The starting design is a 63-residue minibinder that sets two helices against a CoA-binding domain-containing protein from Actinobacteria bacterium IMCC25003. The structures and binding effects described here are all computed predictions, and none is an experimental finding.

Target sequence: MSKVITSDNEIAELLSKTKRVAVVGISDKDERPSNGVSRWLLAHSHLDLYFVNPALTTVLGKPCYPSLRDIPVDIDMVDIFRKVSDIPAVVDEAIEIGASSIWIQLGLVDDASAARAVDAGLDVVMDLCIKVEYDRLKSVISPQE

Starting binder: QLSRRERERILREVYRKYRELRELARRGEIPEEAVEEFARAVMQYPLTEEQAERLFRRALRRR

Predicted starting complex, target first:
Amino acid sequence: MSKVITSDNEIAELLSKTKRVAVVGISDKDERPSNGVSRWLLAHSHLDLYFVNPALTTVLGKPCYPSLRDIPVDIDMVDIFRKVSDIPAVVDEAIEIGASSIWIQLGLVDDASAARAVDAGLDVVMDLCIKVEYDRLKSVISPQE
Amino acid sequence: QLSRRERERILREVYRKYRELRELARRGEIPEEAVEEFARAVMQYPLTEEQAERLFRRALRRR
């Protein structure tokens, strides 16, 4: 049964079974968290990143898609850097494309959207930084084939 | 340079500071923007203990 994930073991298990991550709200500015976090994940994690920002066509040397719907592969997790007022729409799209989980980044809290994602069968991590969690849990993350 | 144990200690301190700032913002004592600024700095991790303390004090000055 899906839920809002809060324990270290559950976070590590989620990251272990995750392969393809769509990063919604990616920026091409080096000083923005979405850029720095994504750059770190590309260098230090097993995750395959797909970038979403309608204002960009490329970022970090990879294609950037106008929307989640435009990504040509199945996505496991939607990683959200968008402001809180945009989160409901991003969750709708994550459900529509059949993602298994969402990650709402540190500093972003929307309990209603998290509950709606859980009701739709998605696991949710909220108000944590995926880079920080990956780095601190790396010894217990075991990427699945 | 820093050991994994030392990095974990600093990270726990940083999250404790973040939780305090979020509580202050919930009570209306600092603006939500101050909490978001702190969170952004954390995401540029790693931070030294001194950097985290400086950022925390900056957010508290918004009180």

Along the binder's first helix, R7 and L11 meet the target helix carrying V132, D135 and R136, while Y15, Y18 and R22 reach the target loops around L106 and D127. From the binder's second helix, A39, V42 and M43 close around that same L106, and R40 and Q44 lie by the target's P33 and E31. Each mutation is made in the working design, meaning the best binder so far.

## Mutant 1: M43Q

M43Q changes a second-helix methionine that nestles among the target's P33, F81, Q105, L106 and C129. In the prediction, this mutant seems to bind less strongly than the starting design. It has no reliable pose, but a polar amide is probably a poor match for such greasy surroundings. M43 stays.

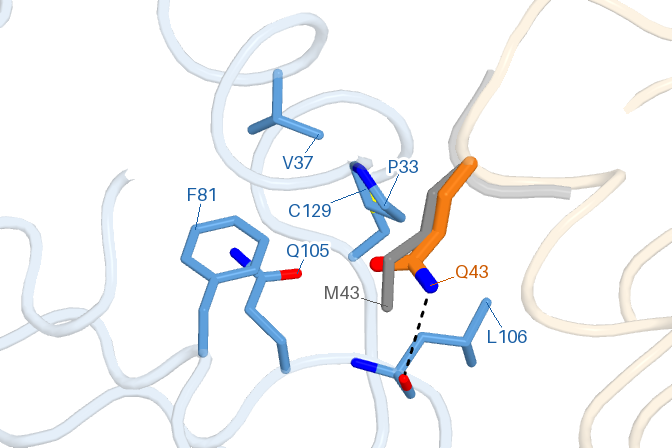
M43Q among target P33, F81, L106 and C129, with the old side chain gray, the new one orange and target residues blue. Each close-up shows one of several predicted models, with close polar atoms joined by dashes; the text counts only contacts that most of the models share.

## Mutant 2: R22Y

On the first helix, R22 forms a salt bridge with target D127 and a hydrogen bond to the backbone of target G107. Introduce R22Y and what you get is a large decline in predicted binding. The tyrosine's placement is uncertain, though a neutral ring cannot replace the charge pair, which may explain the loss.

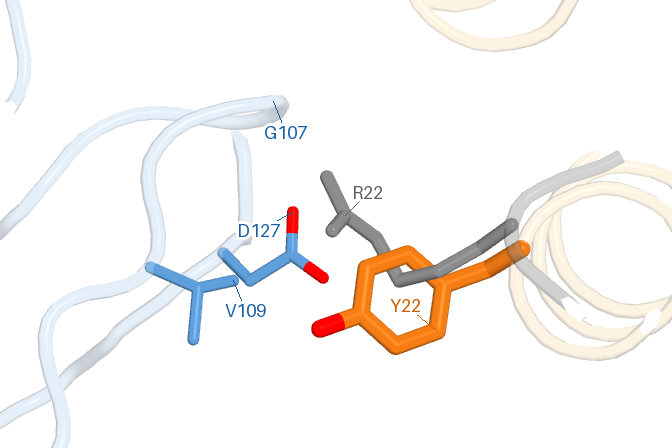
R22Y beside target G107, V109 and D127.

## Mutant 3: R22E

R22E puts an acid in place of the same arginine, facing target D127 and G107. With this mutation, computed binding weakens sharply. No trustworthy pose emerges; presumably glutamate repels the aspartate, and it has no hydrogen to donate to a backbone carbonyl.

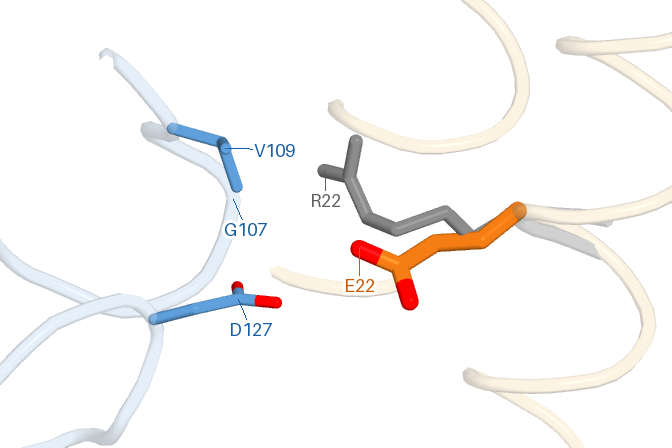
R22E laid onto the earlier design's pose, near target G107, V109 and D127.

## Mutant 4: R7I

Early in the first helix, R7 makes a salt bridge with target D135. With R7I, the binder is predicted to hold the target about as firmly as before. Isoleucine finds no lasting partner, while binder R4 picks up a hydrogen bond to the D135 backbone and binder M43 loses touch with target Q105. The bridge looks dispensable here, or perhaps R4 compensates. The working design keeps R7.

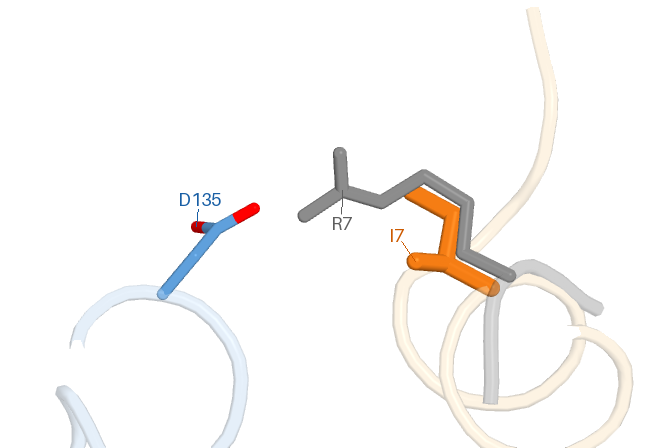
R7I opposite target D135.

## Mutant 5: Y18K

Y18, on the first helix, rests against target L106 and D127 and hydrogen-bonds to D127 and the G107 backbone. What Y18K does to modelled binding is weaken it greatly. The mutant cannot be placed with confidence. Lysine could in principle pair with the aspartate, but that apparently does not make up for a broad ring and its hydroxyl.

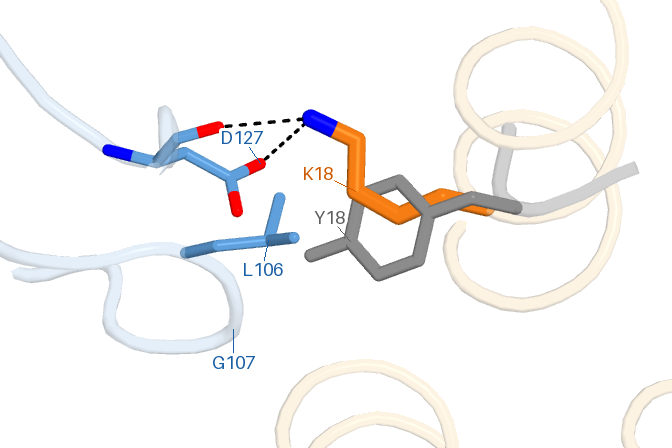
Y18K with target L106, G107 and D127.

## Mutant 6: R22K

R22K swaps one base for another at the position linked to target D127 and G107. It seems from the computation that this mutant binds less strongly than the working design, though the drop is smaller than with tyrosine or glutamate. Its pose is again uncertain. The series suggests that positive charge helps, and that arginine's reach and forked hydrogen-bonding group add something more.

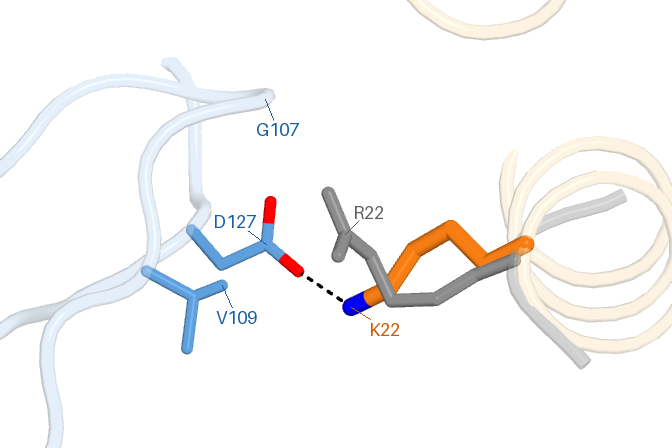
R22K next to target G107, V109 and D127.

## Mutant 7: A39L

The methyl group of A39, on the second helix, touches target L106. Introduce A39L and you get a steep fall in predicted binding. There is no dependable structure to inspect, but the simplest reading is that the space beside L106 is too tight for leucine.

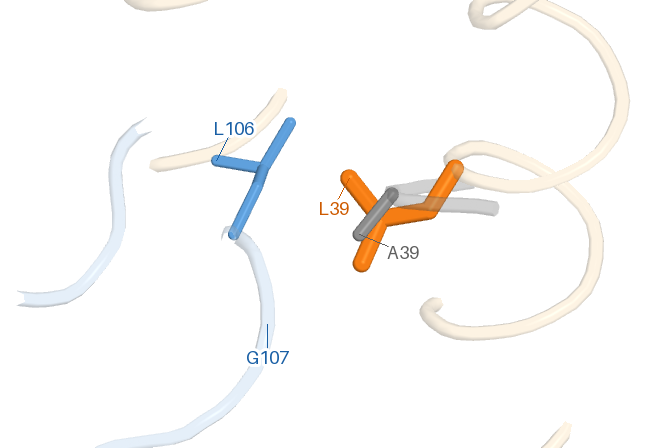
A39L beside target L106 and G107.

## Mutant 8: L11Y

L11 sits on the first helix against target V132 and R136. With L11Y, predicted binding improves greatly. Tyrosine keeps both contacts, extends over target D135 and hydrogen-bonds to it. Elsewhere, binder R4 bonds to the D135 backbone, binder Q44 settles against target E31, and binder M43 gains a backbone hydrogen bond to target K131 while leaving Q105. A ring with a polar tip probably suits this partly greasy, partly charged patch. L11Y joins the working design.

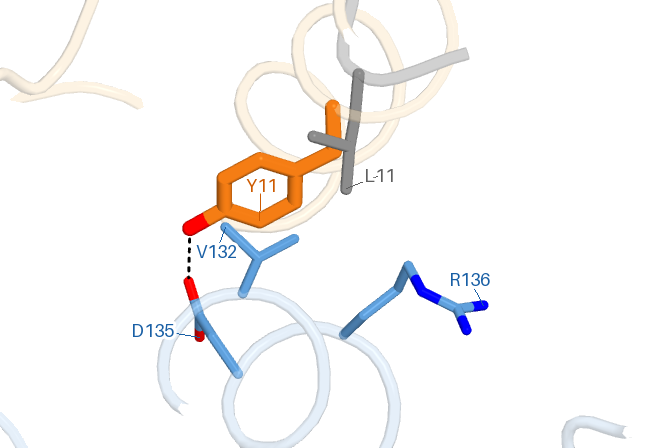
L11Y against target V132, D135 and R136.

## Mutant 9: R4D

R4, near the start of the first helix, now hydrogen-bonds to the backbone of target D135. With R4D, the modelled binder holds the target less firmly. Aspartate makes no persistent contact, and binder E8 gains a salt bridge to target R136 but also approaches the like-charged target D8. The lost hydrogen bond is a plausible cause, and R4 is retained.

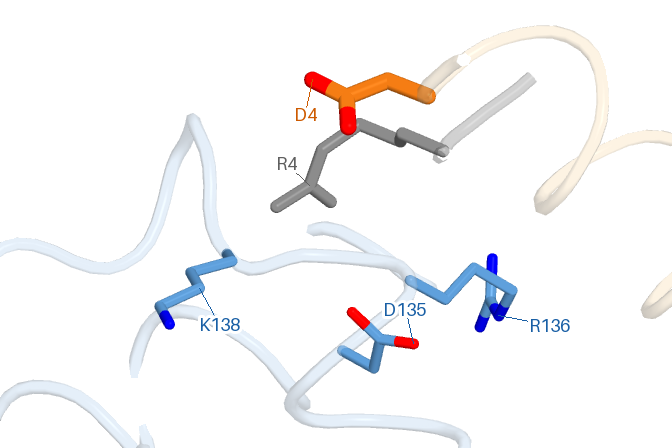
R4D near target D135, R136 and K138.

## Mutant 10: E36S

E36, on the second helix, only grazes target G107. What E36S does to computed binding is weaken it severely. The pose is unresolved, and so marginal a contact does not explain the loss.

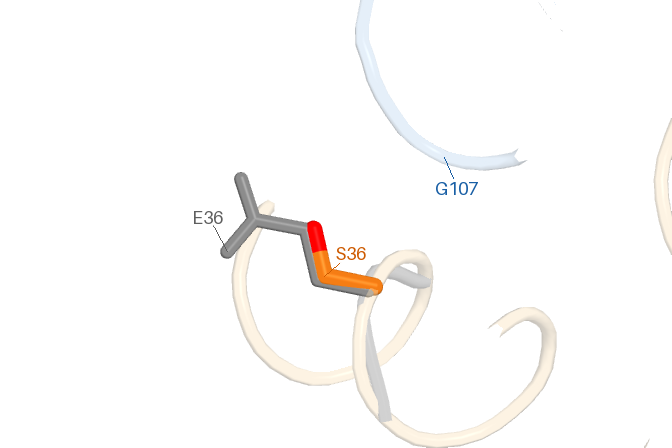
E36S laid onto the earlier design's pose, by target G107.

## Mutant 11: E8D

E8D shortens a first-helix acid that just brushes target R136. This mutant seems, by prediction, to bind far less strongly than the working design. Aspartate still brushes R136, but binder R4 loses its bond to target D135 and binder Q44 no longer rests against target E31. Aspartate's lower helix propensity may unsettle the binder; the local contact offers no explanation.

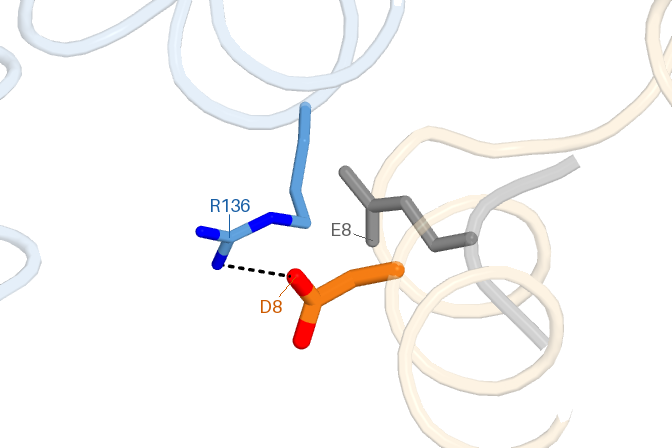
E8D opposite target R136.

## Mutant 12: A39I

A39I places a beta-branched side chain where alanine meets target L106. Introduce it and the result is a large decline in expected binding. Isoleucine still touches L106, but binder R22 loses its hydrogen bond to target G107, and binder R40 comes close to another positive charge, target R32. Together with A39L, this suggests that extra bulk here disturbs how the helices sit.

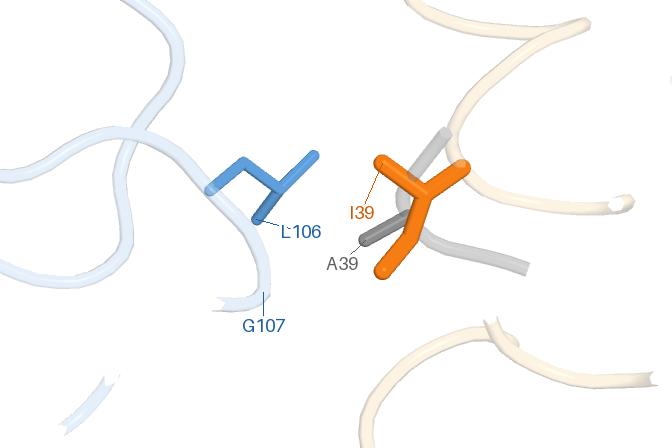
A39I with target L106 and G107.

## Mutant 13: Q44F

Q44, at the end of the second helix, lies against target E31 and hydrogen-bonds to its backbone. With Q44F, predicted binding drops steeply. No convincing pose is found, but a rigid aromatic ring may fit poorly against this target loop.

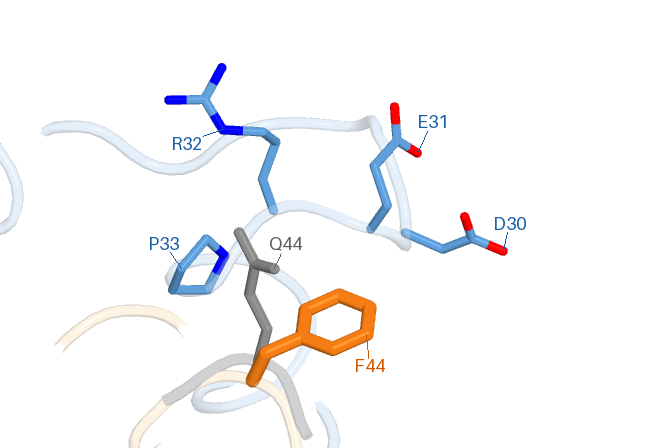
Q44F beside target D30, E31, R32 and P33.

## Mutant 14: Y11F

Y11F removes only the hydroxyl from the tyrosine that covers target V132, D135 and R136 and bonds to D135. With it, the binder is predicted to hold the target much less firmly. Although the new pose is uncertain, the comparison points to the hydroxyl, and probably its hydrogen bond, as central to tyrosine's advantage.

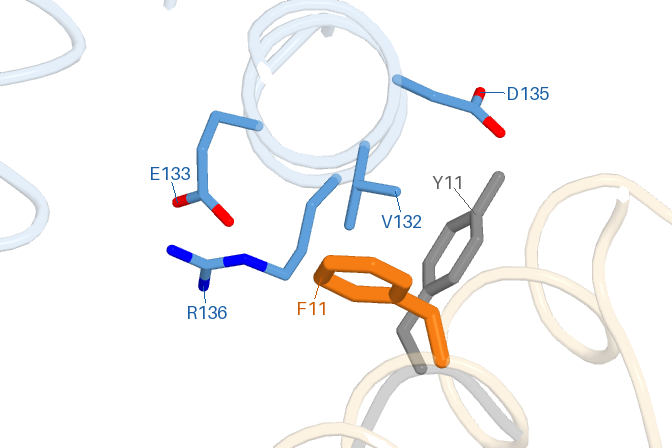
Y11F laid onto the earlier design's pose, with target V132, E133, D135 and R136.

## Mutant 15: Q44H

Q44H replaces the glutamine at target E31 with a small polar ring. What this does to modelled binding is weaken it greatly. Histidine keeps both the backbone hydrogen bond and the packing, and adds contact with target R32, so the contacts do not account for the result. As with phenylalanine, ring shape may be the trouble.

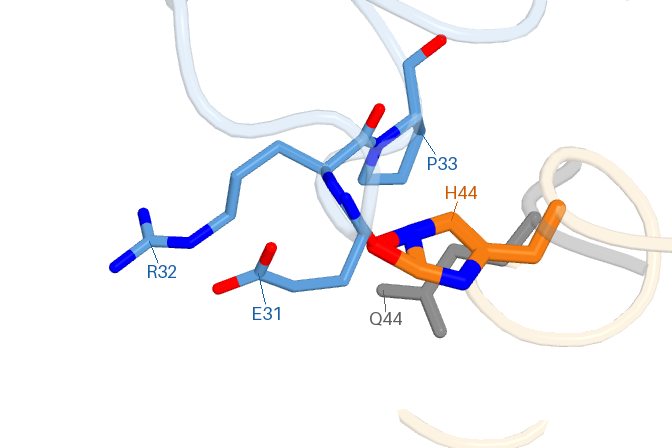
Q44H against target E31, R32 and P33.

## Mutant 16: M43L

In the working design, M43 contacts target P33, L106 and C129, and its backbone bonds to target K131. It seems that the M43L mutant, as modelled, binds far less strongly. Leucine reaches the same side chains, but the K131 bond disappears and binder V42 comes off L106. Given M43Q as well, the site probably prefers a side chain that is both nonpolar and unbranched.

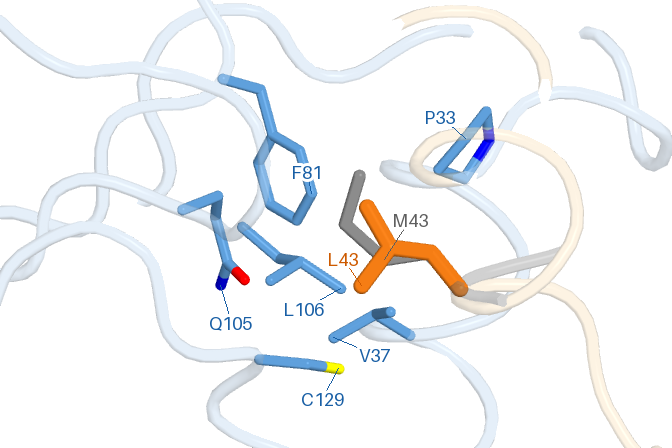
M43L among target P33, V37, F81, L106 and C129.

## Mutant 17: Q44L

Q44L exchanges the amide that bonds to the target E31 backbone for an aliphatic group. Introduce it and what you get is an improvement in predicted binding. Leucine gives up the hydrogen bond but lies against both E31 and target P33. Binder E8 pairs with target R136 while nearing target D8, binder R40 nears target R32, and binder R7 loses its bridge to target D135. The likely gain is nonpolar contact with the proline, from a shape that fits better than either ring. Q44L is carried forward with L11Y.

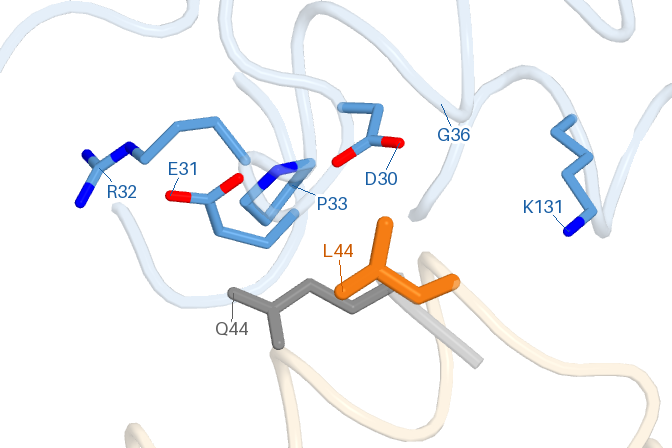
Q44L next to target E31, R32, P33 and K131.

## Mutant 18: Y18S

Y18S keeps a hydroxyl but removes the ring from the residue spanning target L106, G107 and D127. With this mutation, computed binding weakens drastically. Serine scarcely reaches L106 and makes neither hydrogen bond. Binder Y11 also loses its packing against target D135, and binder E8 leaves target R136 and D8. As Y18K suggested, the position appears to need the ring's surface and reach.

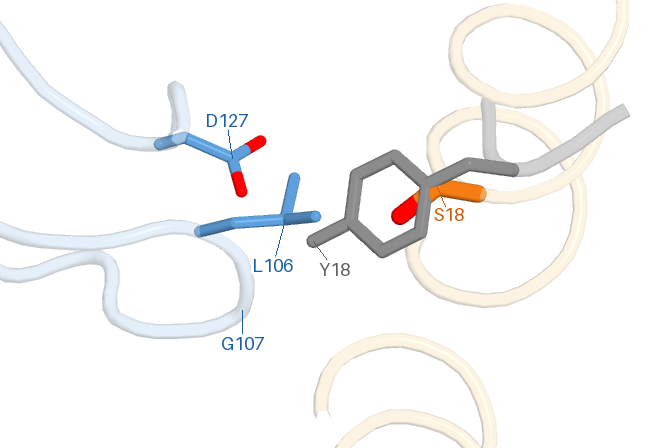
Y18S beside target L106, G107 and D127.

## Mutant 19: Y45G

Y45, in the loop after the second helix, has only a glancing contact with target K131. With Y45G, the binder is expected to hold the target more firmly. The glycine backbone hydrogen-bonds to K131, binder R7 regains its bridge to target D135, and binder E8 moves away from target D8 and R136. Glycine's flexibility may let the loop present its backbone to the lysine. Y45G is kept.

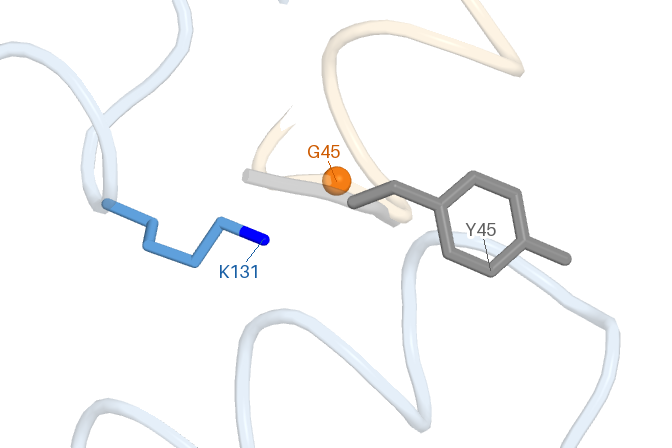
Y45G near target K131.

## The resulting design

The best design carries L11Y+Q44L+Y45G. It is predicted to bind far more strongly than the starting design, and its interface is modelled with confidence.

Final binder: QLSRRERERIYREVYRKYRELRELARRGEIPEEAVEEFARAVMLGPLTEEQAERLFRRALRRR

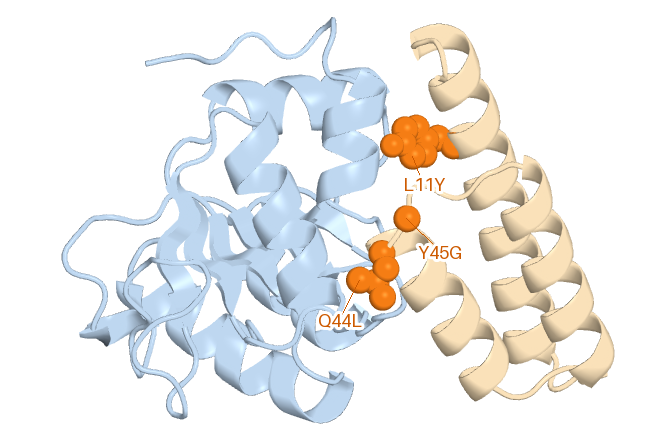
The whole final complex, with the target pale blue, the binder pale orange and the changes L11Y+Q44L+Y45G as orange spheres.

## What this target wants from a binder

The predictions favor a close-fitting nonpolar collar around target L106, built from binder Y15, Y18, A39, V42 and M43. Among the residues tried, position 39 does best with little alanine, 43 with flexible methionine, and 18 with a tyrosine that both packs and hydrogen-bonds. Y15 and V42 are never mutated, so their importance is inferred from contacts alone.

Around that core, they favor hydrogen-bond donors facing the target's acids: tyrosine at binder 11 for D135, and arginine at binder 22 for D127. Where the second helix ends, they favor leucine at 44 against target E31 and P33, followed by a glycine whose backbone can meet target K131. The binder's R7 salt bridge appears optional.

The changes to avoid, on these predictions, are added bulk at binder position 39, a polar or branched residue at 43, aromatic rings at 44, and loss of the ring at 18, the hydroxyl at 11 or the arginine at 22. The binder's periphery also deserves care, since R4D, E8D and E36S all lower computed binding, even though the two glutamates hardly touch the target.